A site made of a helix lying beside a β-strand poses a mixed chemical problem. The one here, on a bacterial EthD domain-containing protein, presents aromatic rings, charged side chains and exposed backbone close together, so a binder has to cover greasy surface without stranding the polar groups next to it.

The target sequence is: MMVKLVAIYRKPEDIDAFDKHYFEVHGPLAEKMPGLIKMEVSKIYGTPMGESDLHLMAEMYFESKEALTEALSSSEGRAAGKDLRGFAGPIVSMHFAEVV

The starting binder is a 125-residue nanobody: EVQLVESGGGVVQPGRSLRLSCAASGFTFSSYRMHWVRQAPGKGLEWIGNINKGGTAYYNPSLKSLVTISRDDSTNTLYLQMNSLRAEDTAIYYCARLIFLILGGPPTDGEGNYWGKGTLVTVSS

Folding the sequences together gives this model.
Amino acid sequence: MMVKLVAIYRKPEDIDAFDKHYFEVHGPLAEKMPGLIKMEVSKIYGTPMGESDLHLMAEMYFESKEALTEALSSSEGRAAGKDLRGFAGPIVSMHFAEVV
Amino acid sequence: EVQLVESGGGVVQPGRSLRLSCAASGFTFSSYRMHWVRQAPGKGLEWIGNINKGGTAYYNPSLKSLVTISRDDSTNTLYLQMNSLRAEDTAIYYCARLIFLILGGPPTDGEGNYWGKGTLVTVSS
Repeated sequence: MMVKLVAIYRKPEDIDAFDKHYFEVHGPLAEKMPGLIKMEVSKIYGTPMGESDLHLMAEMYFESKEALTEALSSSEGRAAGKDLRGFAGPIVSMHFAEVV
Repeated sequence: EVQLVESGGGVVQPGRSLRLSCAASGFTFSSYRMHWVRQAPGKGLEWIGNINKGGTAYYNPSLKSLVTISRDDSTNTLYLQMNSLRAEDTAIYYCARLIFLILGGPPTDGEGNYWGKGTLVTVSS
């Protein structure tokens, strides 16, 4: 059963600095995780009720819960996690989801 | 410079098979995950699948029974085998080296993403 790791980011104080780091540094680190199938990135532009306090959503796909756990425990996963905490710790939420 | 050149497209009859090739140059091909993506007329990008540097392939579930992705690291070539082609498989097929799979907009290089120019497959009687 395919699963995904979902990262959702609130609007950062400096959007341009956040985007530069995300796309130039964090994304490449995350892409190296073993077992990663694909990484989809979306910019959040609003809600049905108006503006959103969210900025960006990343969905990282893995073939199983076990594969996702192994990826997060790998040296590549740990490097991505360390980078994440450094530039986005206060604004990121992380979620595990099953693709149904 | 990174270059990806697809070939093997053309007009084919429904029910036939077709193998697409992608010649890669300008980087160490064997060290990268490679993707196939297609775009049907008037539609957005559709991810077909990828193949890891270890040779394991993963597929879009809706296409899994129709396609096979393989790679030959000795010739820096990525392959897409398509079987039992249908009119709805008419599309431009892209070879890509991607960090991010961005579903909105055109296949655009940047942010570590590199795309081929695409090869057109038309499935028509």

Numbering runs sequentially along each chain, not by an antibody scheme. At the start, the nanobody's CDR3 loop sets Ile99, Phe100 and Glu111 against the target helix and Leu101 along the strand. Arg33 in CDR1, Trp47 in the framework, and Asn50 and Tyr58 in CDR2 complete the binding surface. All structures and outcomes here are computational predictions, not measurements.

## Step 1: Ile99Asp

Ile99Asp ranks lower than the starting design. The isoleucine lies against Gly27, Pro28 and Glu31 of the target helix, whereas the aspartate variant cannot be placed reliably. Trading hydrocarbon for a negative charge next to the target's Glu31 is a plausible cause.

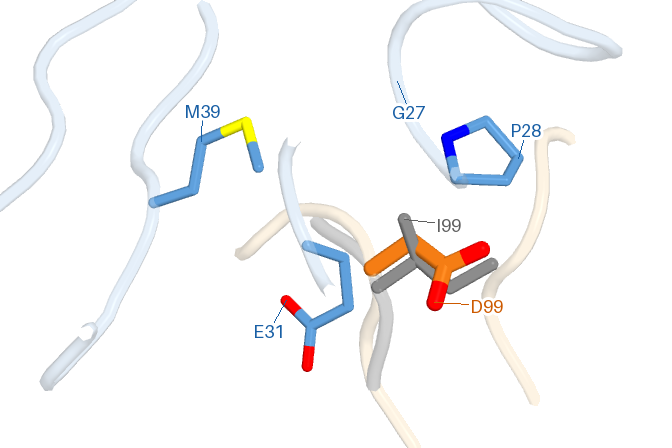
Ile99Asp beside target Gly27, Pro28 and Glu31, with the old side chain in gray, the new one in orange and target residues in blue. Dashes in these pictures mark polar contacts in a single prediction; some don't hold up in repeat predictions, and the text doesn't count them.

## Step 2: Leu101Val + Asp109Asn

Leu101Val + Asp109Asn is predicted to stabilize the complex, and both substitutions carry forward. Valine keeps leucine's backbone hydrogen bond to target Met39 and its contact with Glu40, but lets go of Lys38. Its β-branched shape may suit an extended backbone. Binder position 109 makes no lasting target contact before or after, and this step cannot divide the credit.

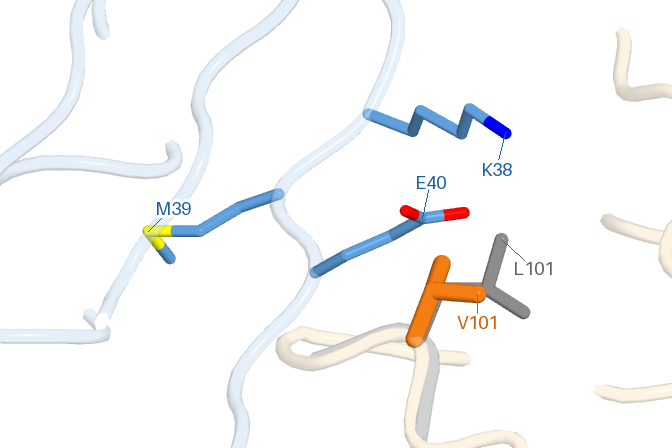
Leu101Val alongside target Lys38, Met39 and Glu40.

## Step 3: Phe100Trp

The Phe100Trp variant is expected to be a much weaker binder than the best design so far. Phenylalanine bridges the target's helix and strand, touching Tyr22, Phe23, Gly27, Met39 and Val41. With tryptophan no convincing arrangement emerges, perhaps because the larger ring does not fit between them.

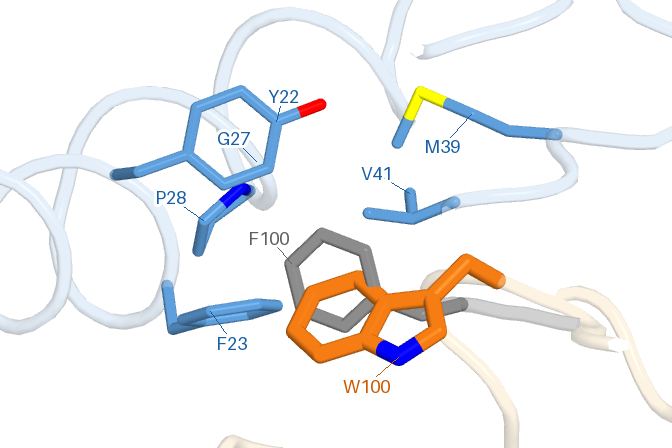
Phe100Trp among target Tyr22, Phe23, Gly27, Met39 and Val41.

## Step 4: Ile99Val + Val101Met

Ile99Val + Val101Met ranks far lower and leaves the binding geometry uncertain. One substitution shortens the side chain touching target Pro28 and Glu31, while the other puts a long, flexible one where the binder pairs with target Met39. Either or both could be responsible.

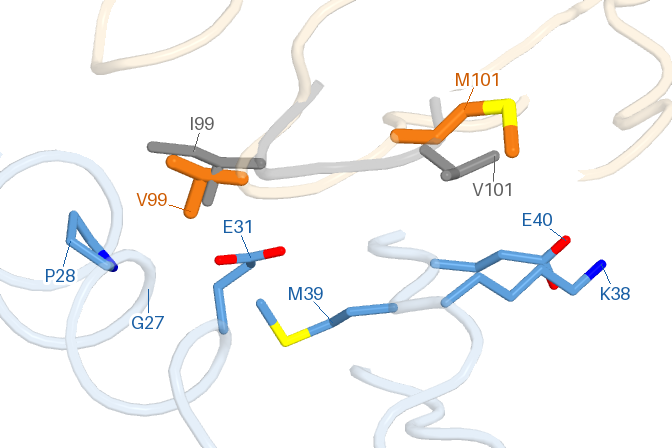
Ile99Val + Val101Met near target Pro28, Glu31, Met39 and Glu40.

## Step 5: Tyr58Phe + Val101Glu

Tyr58Phe + Val101Glu is predicted to destabilize the complex greatly. The first change removes the hydroxyl from a tyrosine that hydrogen-bonds to target Glu63, and the second brings an acid close to target Glu40. A lost bond and charge repulsion are both reasonable suspects, but there is no dependable model of the variant to check.

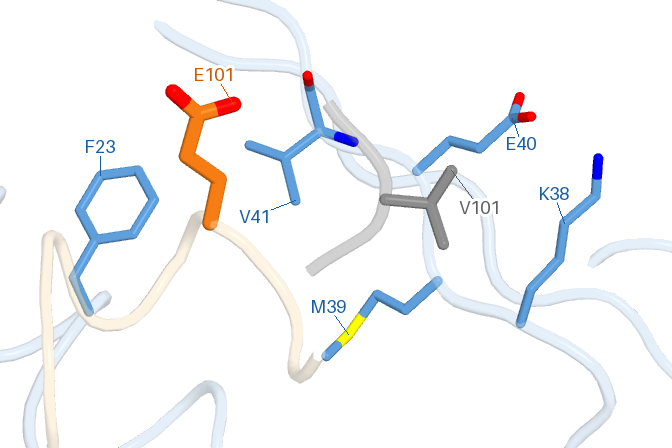
Val101Glu laid onto the earlier design's pose, near target Lys38, Met39 and Glu40.

## Step 6: Tyr58Trp

Tyr58Trp ranks lower. Tryptophan still touches target Ile37 and Glu63 and also reaches Met2, but the hydrogen bond to Glu63 disappears. The added surface apparently does not make up for that polar interaction.

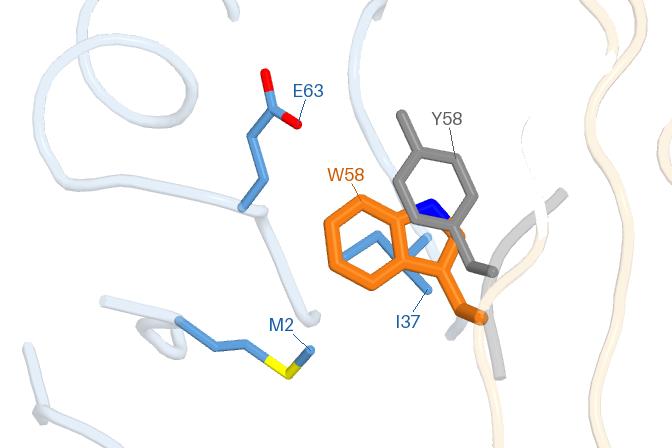
Tyr58Trp with target Met2, Ile37 and Glu63.

## Step 7: Phe100Val

With Phe100Val, the nanobody is expected to be a far weaker binder, and its position on the target becomes unclear. Valine is probably too short to span the gap from target Tyr22 and Phe23 to Met39 and Val41, as the ring does.

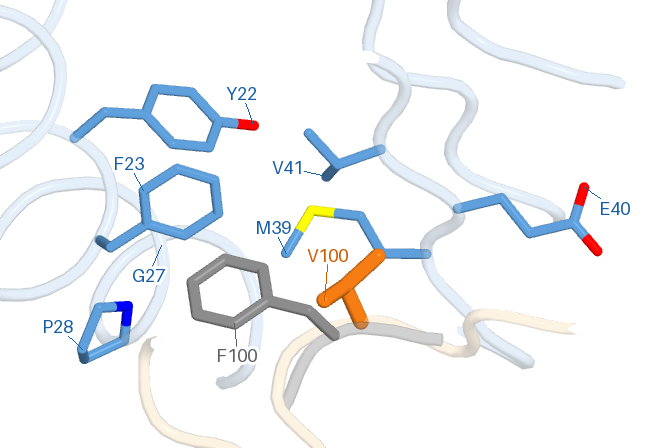
Phe100Val amid target Tyr22, Phe23, Met39 and Val41.

## Step 8: Glu111Tyr

Glu111Tyr is expected to give a stronger binder and joins the best design so far. Both side chains rest against target Phe23, but an aromatic ring is likely the better partner for it. Removing a negative charge near target Glu24 may also help.

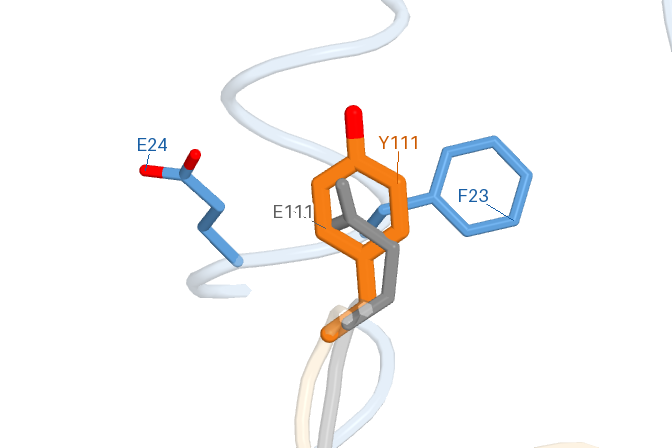
Glu111Tyr next to target Phe23 and Glu24.

## Step 9: Phe100Ile

Phe100Ile ranks far lower. Isoleucine retains contact with target Phe23 and Val41 but loses Tyr22, Gly27 and Met39. Since both side chains are hydrophobic, the reach and flat shape of the ring seem to be what matters.

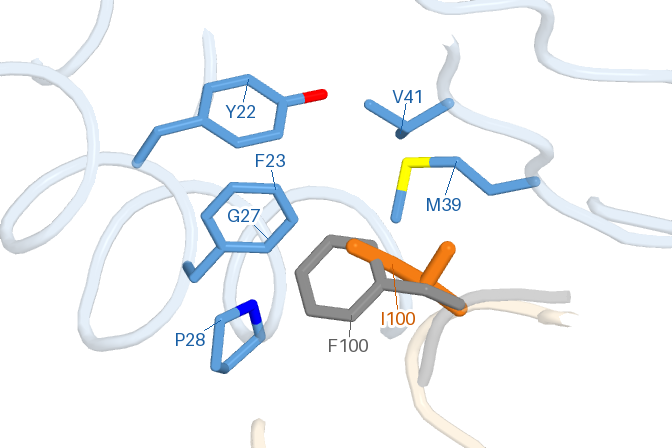
Phe100Ile with target Tyr22, Phe23, Gly27, Met39 and Val41.

## Step 10: Val101Leu

Val101Leu, which restores the original residue, is predicted to destabilize the complex. In this design valine touches target Lys38 and Glu40. Leucine keeps Lys38 and the backbone bond to Met39 but gives up Glu40. Because the binder's Asn109 stays in place, this comparison isolates a preference for valine.

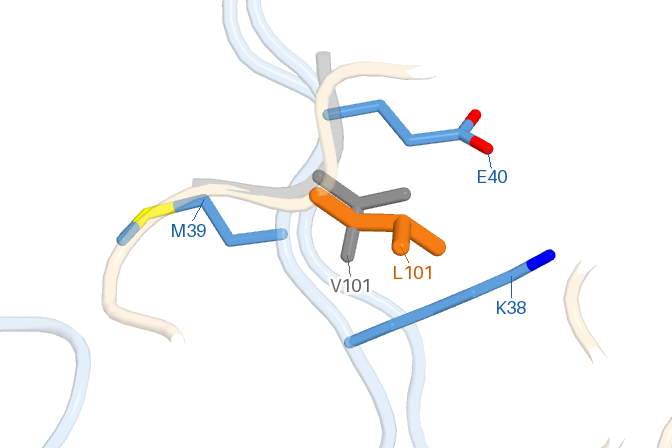
Val101Leu beside target Lys38, Met39 and Glu40.

## Step 11: Ala57Thr

Ala57Thr ranks higher and is kept. Neither residue at this CDR2 position makes sustained contact with the target, so local contacts do not explain the gain. Elsewhere, binder Val101 adds a backbone hydrogen bond to target Val41, while binder Arg33 loses its bond to the backbone of target Glu31. The effect may be an indirect change in how the nanobody sits.

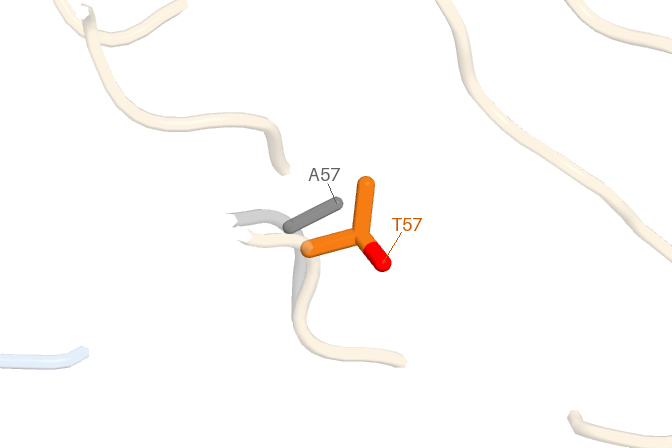
Ala57Thr, with no target residue near enough to be drawn.

## Step 12: Leu103Ala

Leu103Ala is predicted to destabilize the complex severely, although both residues only graze target Glu40. Binder Val101 loses its backbone bond to target Val41, while binder Arg33 regains the backbone of target Glu31 and binder Ile99 picks up target Gly27. The leucine may therefore support the shape of CDR3 more than it grips the target.

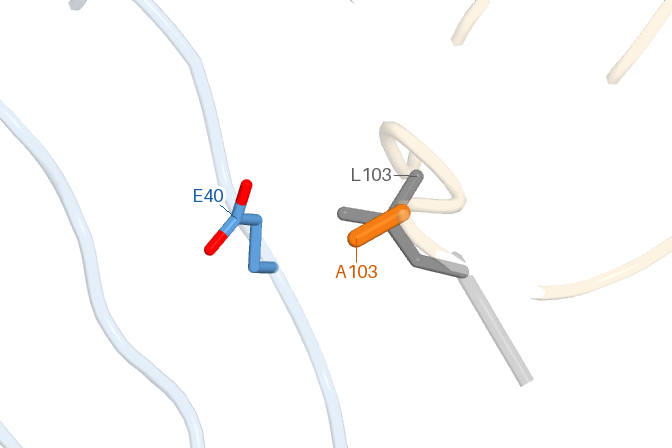
Leu103Ala near target Glu40.

## Step 13: Tyr58Phe + Phe100Val

Tyr58Phe + Phe100Val ranks far lower. The new phenylalanine touches target Ile37 and Glu63 without the hydrogen bond, and the new valine keeps only target Val41 from the ring's former partners. Phe100Val was very costly by itself in step 7, so it could account for the drop, while the share due to Tyr58Phe is unknown.

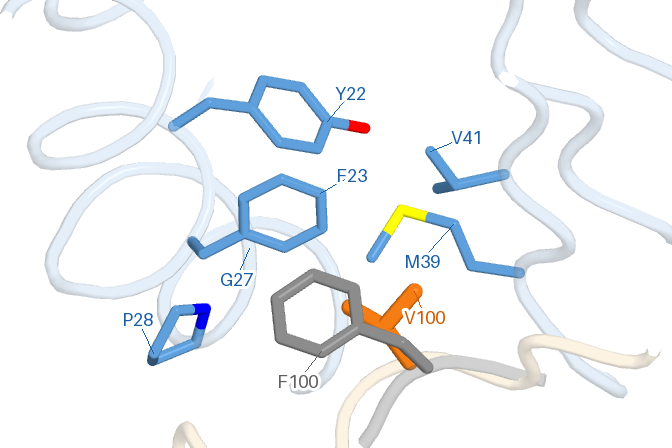
Phe100Val shown with target Tyr22, Phe23, Met39 and Val41.

## Step 14: Ile102Val

The Ile102Val variant is expected to be a weaker binder. Isoleucine just brushes target Phe23 and Val41, and valine makes no persistent contact. Next door, binder Val101 trades target Glu40 for Lys38 and loses its backbone bond to Val41. The binder's Arg33 and Ile99 gain the same contacts as in step 12, suggesting a similar shift of the loop.

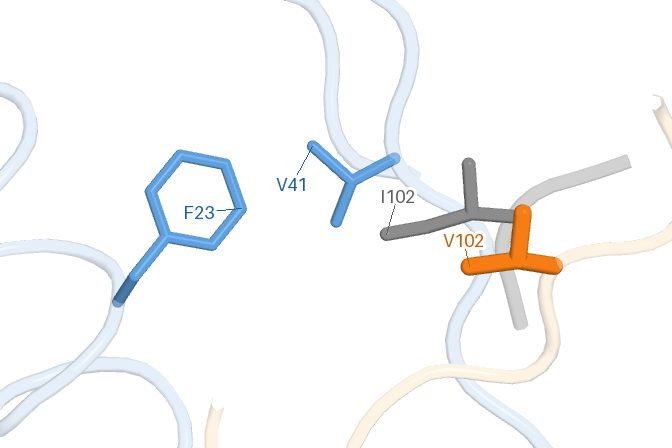
Ile102Val near target Phe23 and Val41.

## Step 15: Val101Ile

Val101Ile ranks far lower. Isoleucine preserves the backbone bonds to target Met39 and Val41, still touches Glu40 and adds Lys38, so the contacts do not account for the result. As isoleucine is also β-branched, branching alone cannot explain valine's advantage, and small size may matter too.

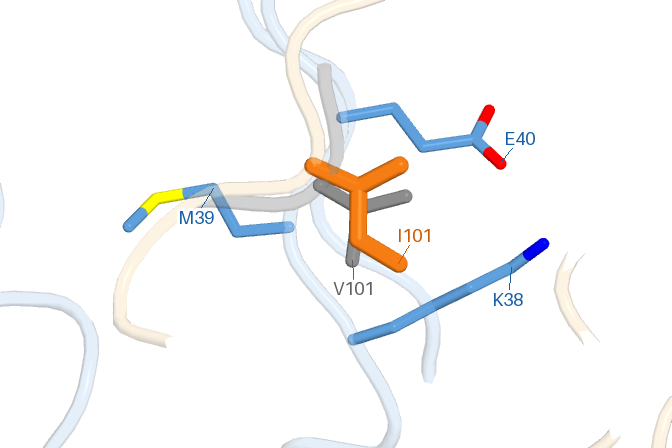
Val101Ile alongside target Lys38, Met39 and Glu40.

## Step 16: Arg33Phe + Ile102Ala

Arg33Phe + Ile102Ala is predicted to destabilize the complex greatly, with no well-defined binding mode left. Phenylalanine cannot reproduce arginine's salt bridge to target Glu31 or its hydrogen bond to the Leu36 backbone. Alanine cuts back a position already sensitive to shortening, so both changes may contribute.

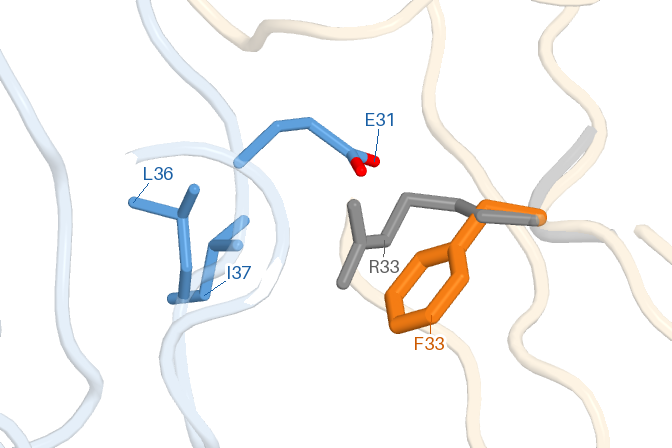
Arg33Phe laid onto the earlier design's pose, near target Glu31, Leu36 and Ile37.

## Step 17: Phe100Ile

Phe100Ile, now in the design carrying Thr57, is again expected to give a much weaker binder. Isoleucine reaches target Phe23, Met39 and Val41 this time but still misses Tyr22 and Gly27 on the helix. The backbone bond between binder Val101 and target Val41 also goes.

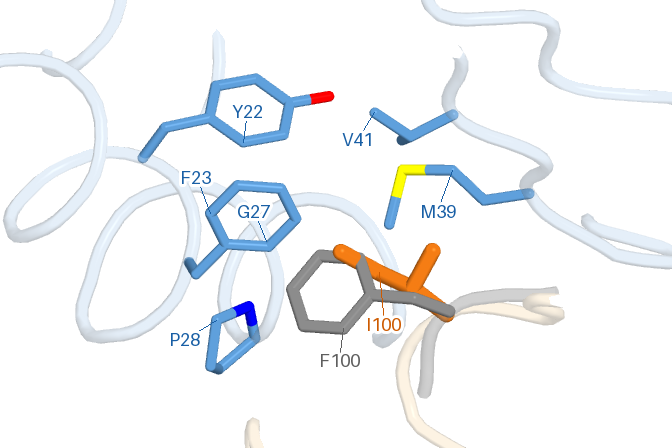
Phe100Ile among target Tyr22, Phe23, Gly27, Met39 and Val41.

## Step 18: Val101Leu

Val101Leu ranks lower in this background too. Leucine now touches both Lys38 and Glu40 of the target, so the Glu40 contact lost in step 10 cannot be the whole explanation. It keeps the backbone bond to Met39 but loses the one to Val41, consistent with a bulkier side chain sitting less easily along the strand.

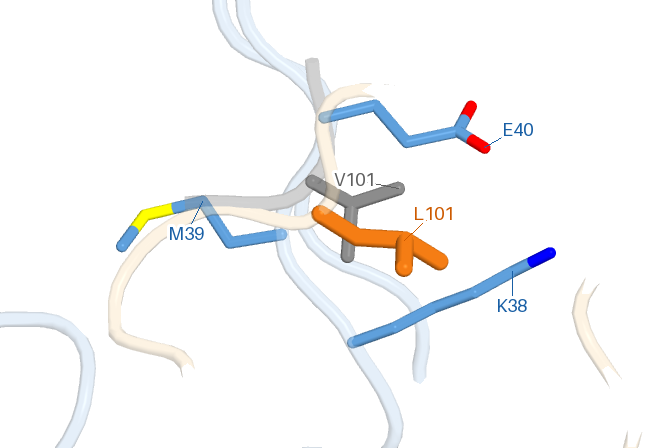
Val101Leu with target Lys38, Met39 and Glu40.

## Step 19: Arg33Trp

The Arg33Trp variant is expected to be a far weaker binder and cannot be positioned with confidence. Here the arginine is replaced on its own. Its positive charge and long reach probably suit target Glu31 and the Leu36 backbone in a way that a bulky, neutral ring cannot.

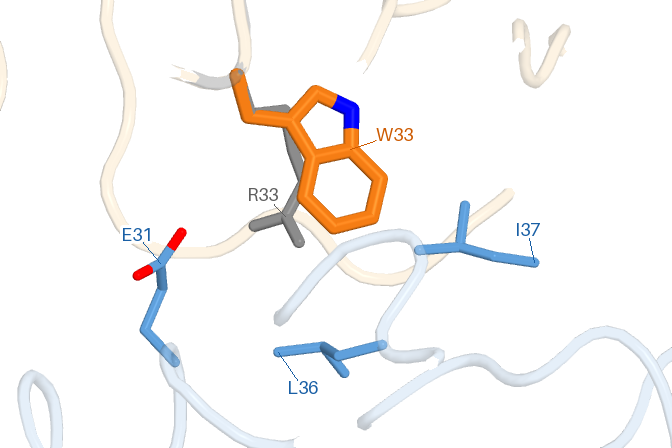
Arg33Trp laid onto the earlier design's pose, beside target Glu31, Leu36 and Ile37.

## What this target wants

The best design overall comes from step 11. It carries Ala57Thr + Leu101Val + Asp109Asn + Glu111Tyr and ranks far higher than the start, with a confidently predicted interface.

Its sequence is: EVQLVESGGGVVQPGRSLRLSCAASGFTFSSYRMHWVRQAPGKGLEWIGNINKGGTTYYNPSLKSLVTISRDDSTNTLYLQMNSLRAEDTAIYYCARLIFVILGGPPTNGYGNYWGKGTLVTVSS

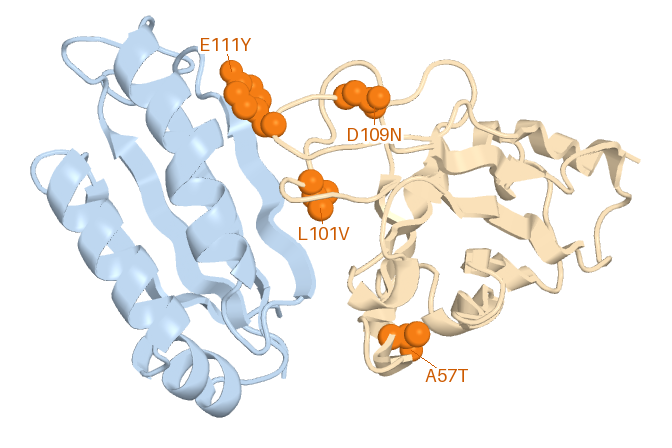
The final complex, with the target in pale blue, the binder in pale orange and side chains that differ from the start as orange spheres.

The predictions favor phenylalanine at binder position 100, spanning the target's helix and strand, and a compact valine at 101, whose backbone pairs with target Met39 and Val41. Along the helix, they favor isoleucine over aspartate at 99, against target Pro28 and Glu31, and tyrosine over glutamate at 111, against target Phe23 and Glu24.

Around this core, they favor polar partners: binder Arg33 for target Glu31 and the Leu36 backbone, and binder Tyr58 for target Glu63. The binder's Trp47 and Asn50 meet target Lys38 and the Ile37 backbone, respectively, but are never varied. Its Thr57, Ile102 and Leu103 are preferred despite little or no direct contact, possibly because they position the loops.

The changes to avoid, by these predictions, are replacing the binder's Phe100 with a larger ring or an aliphatic group, enlarging position 101, trimming 102 or 103, and exchanging the polar contacts at 33 and 58 for aromatic bulk.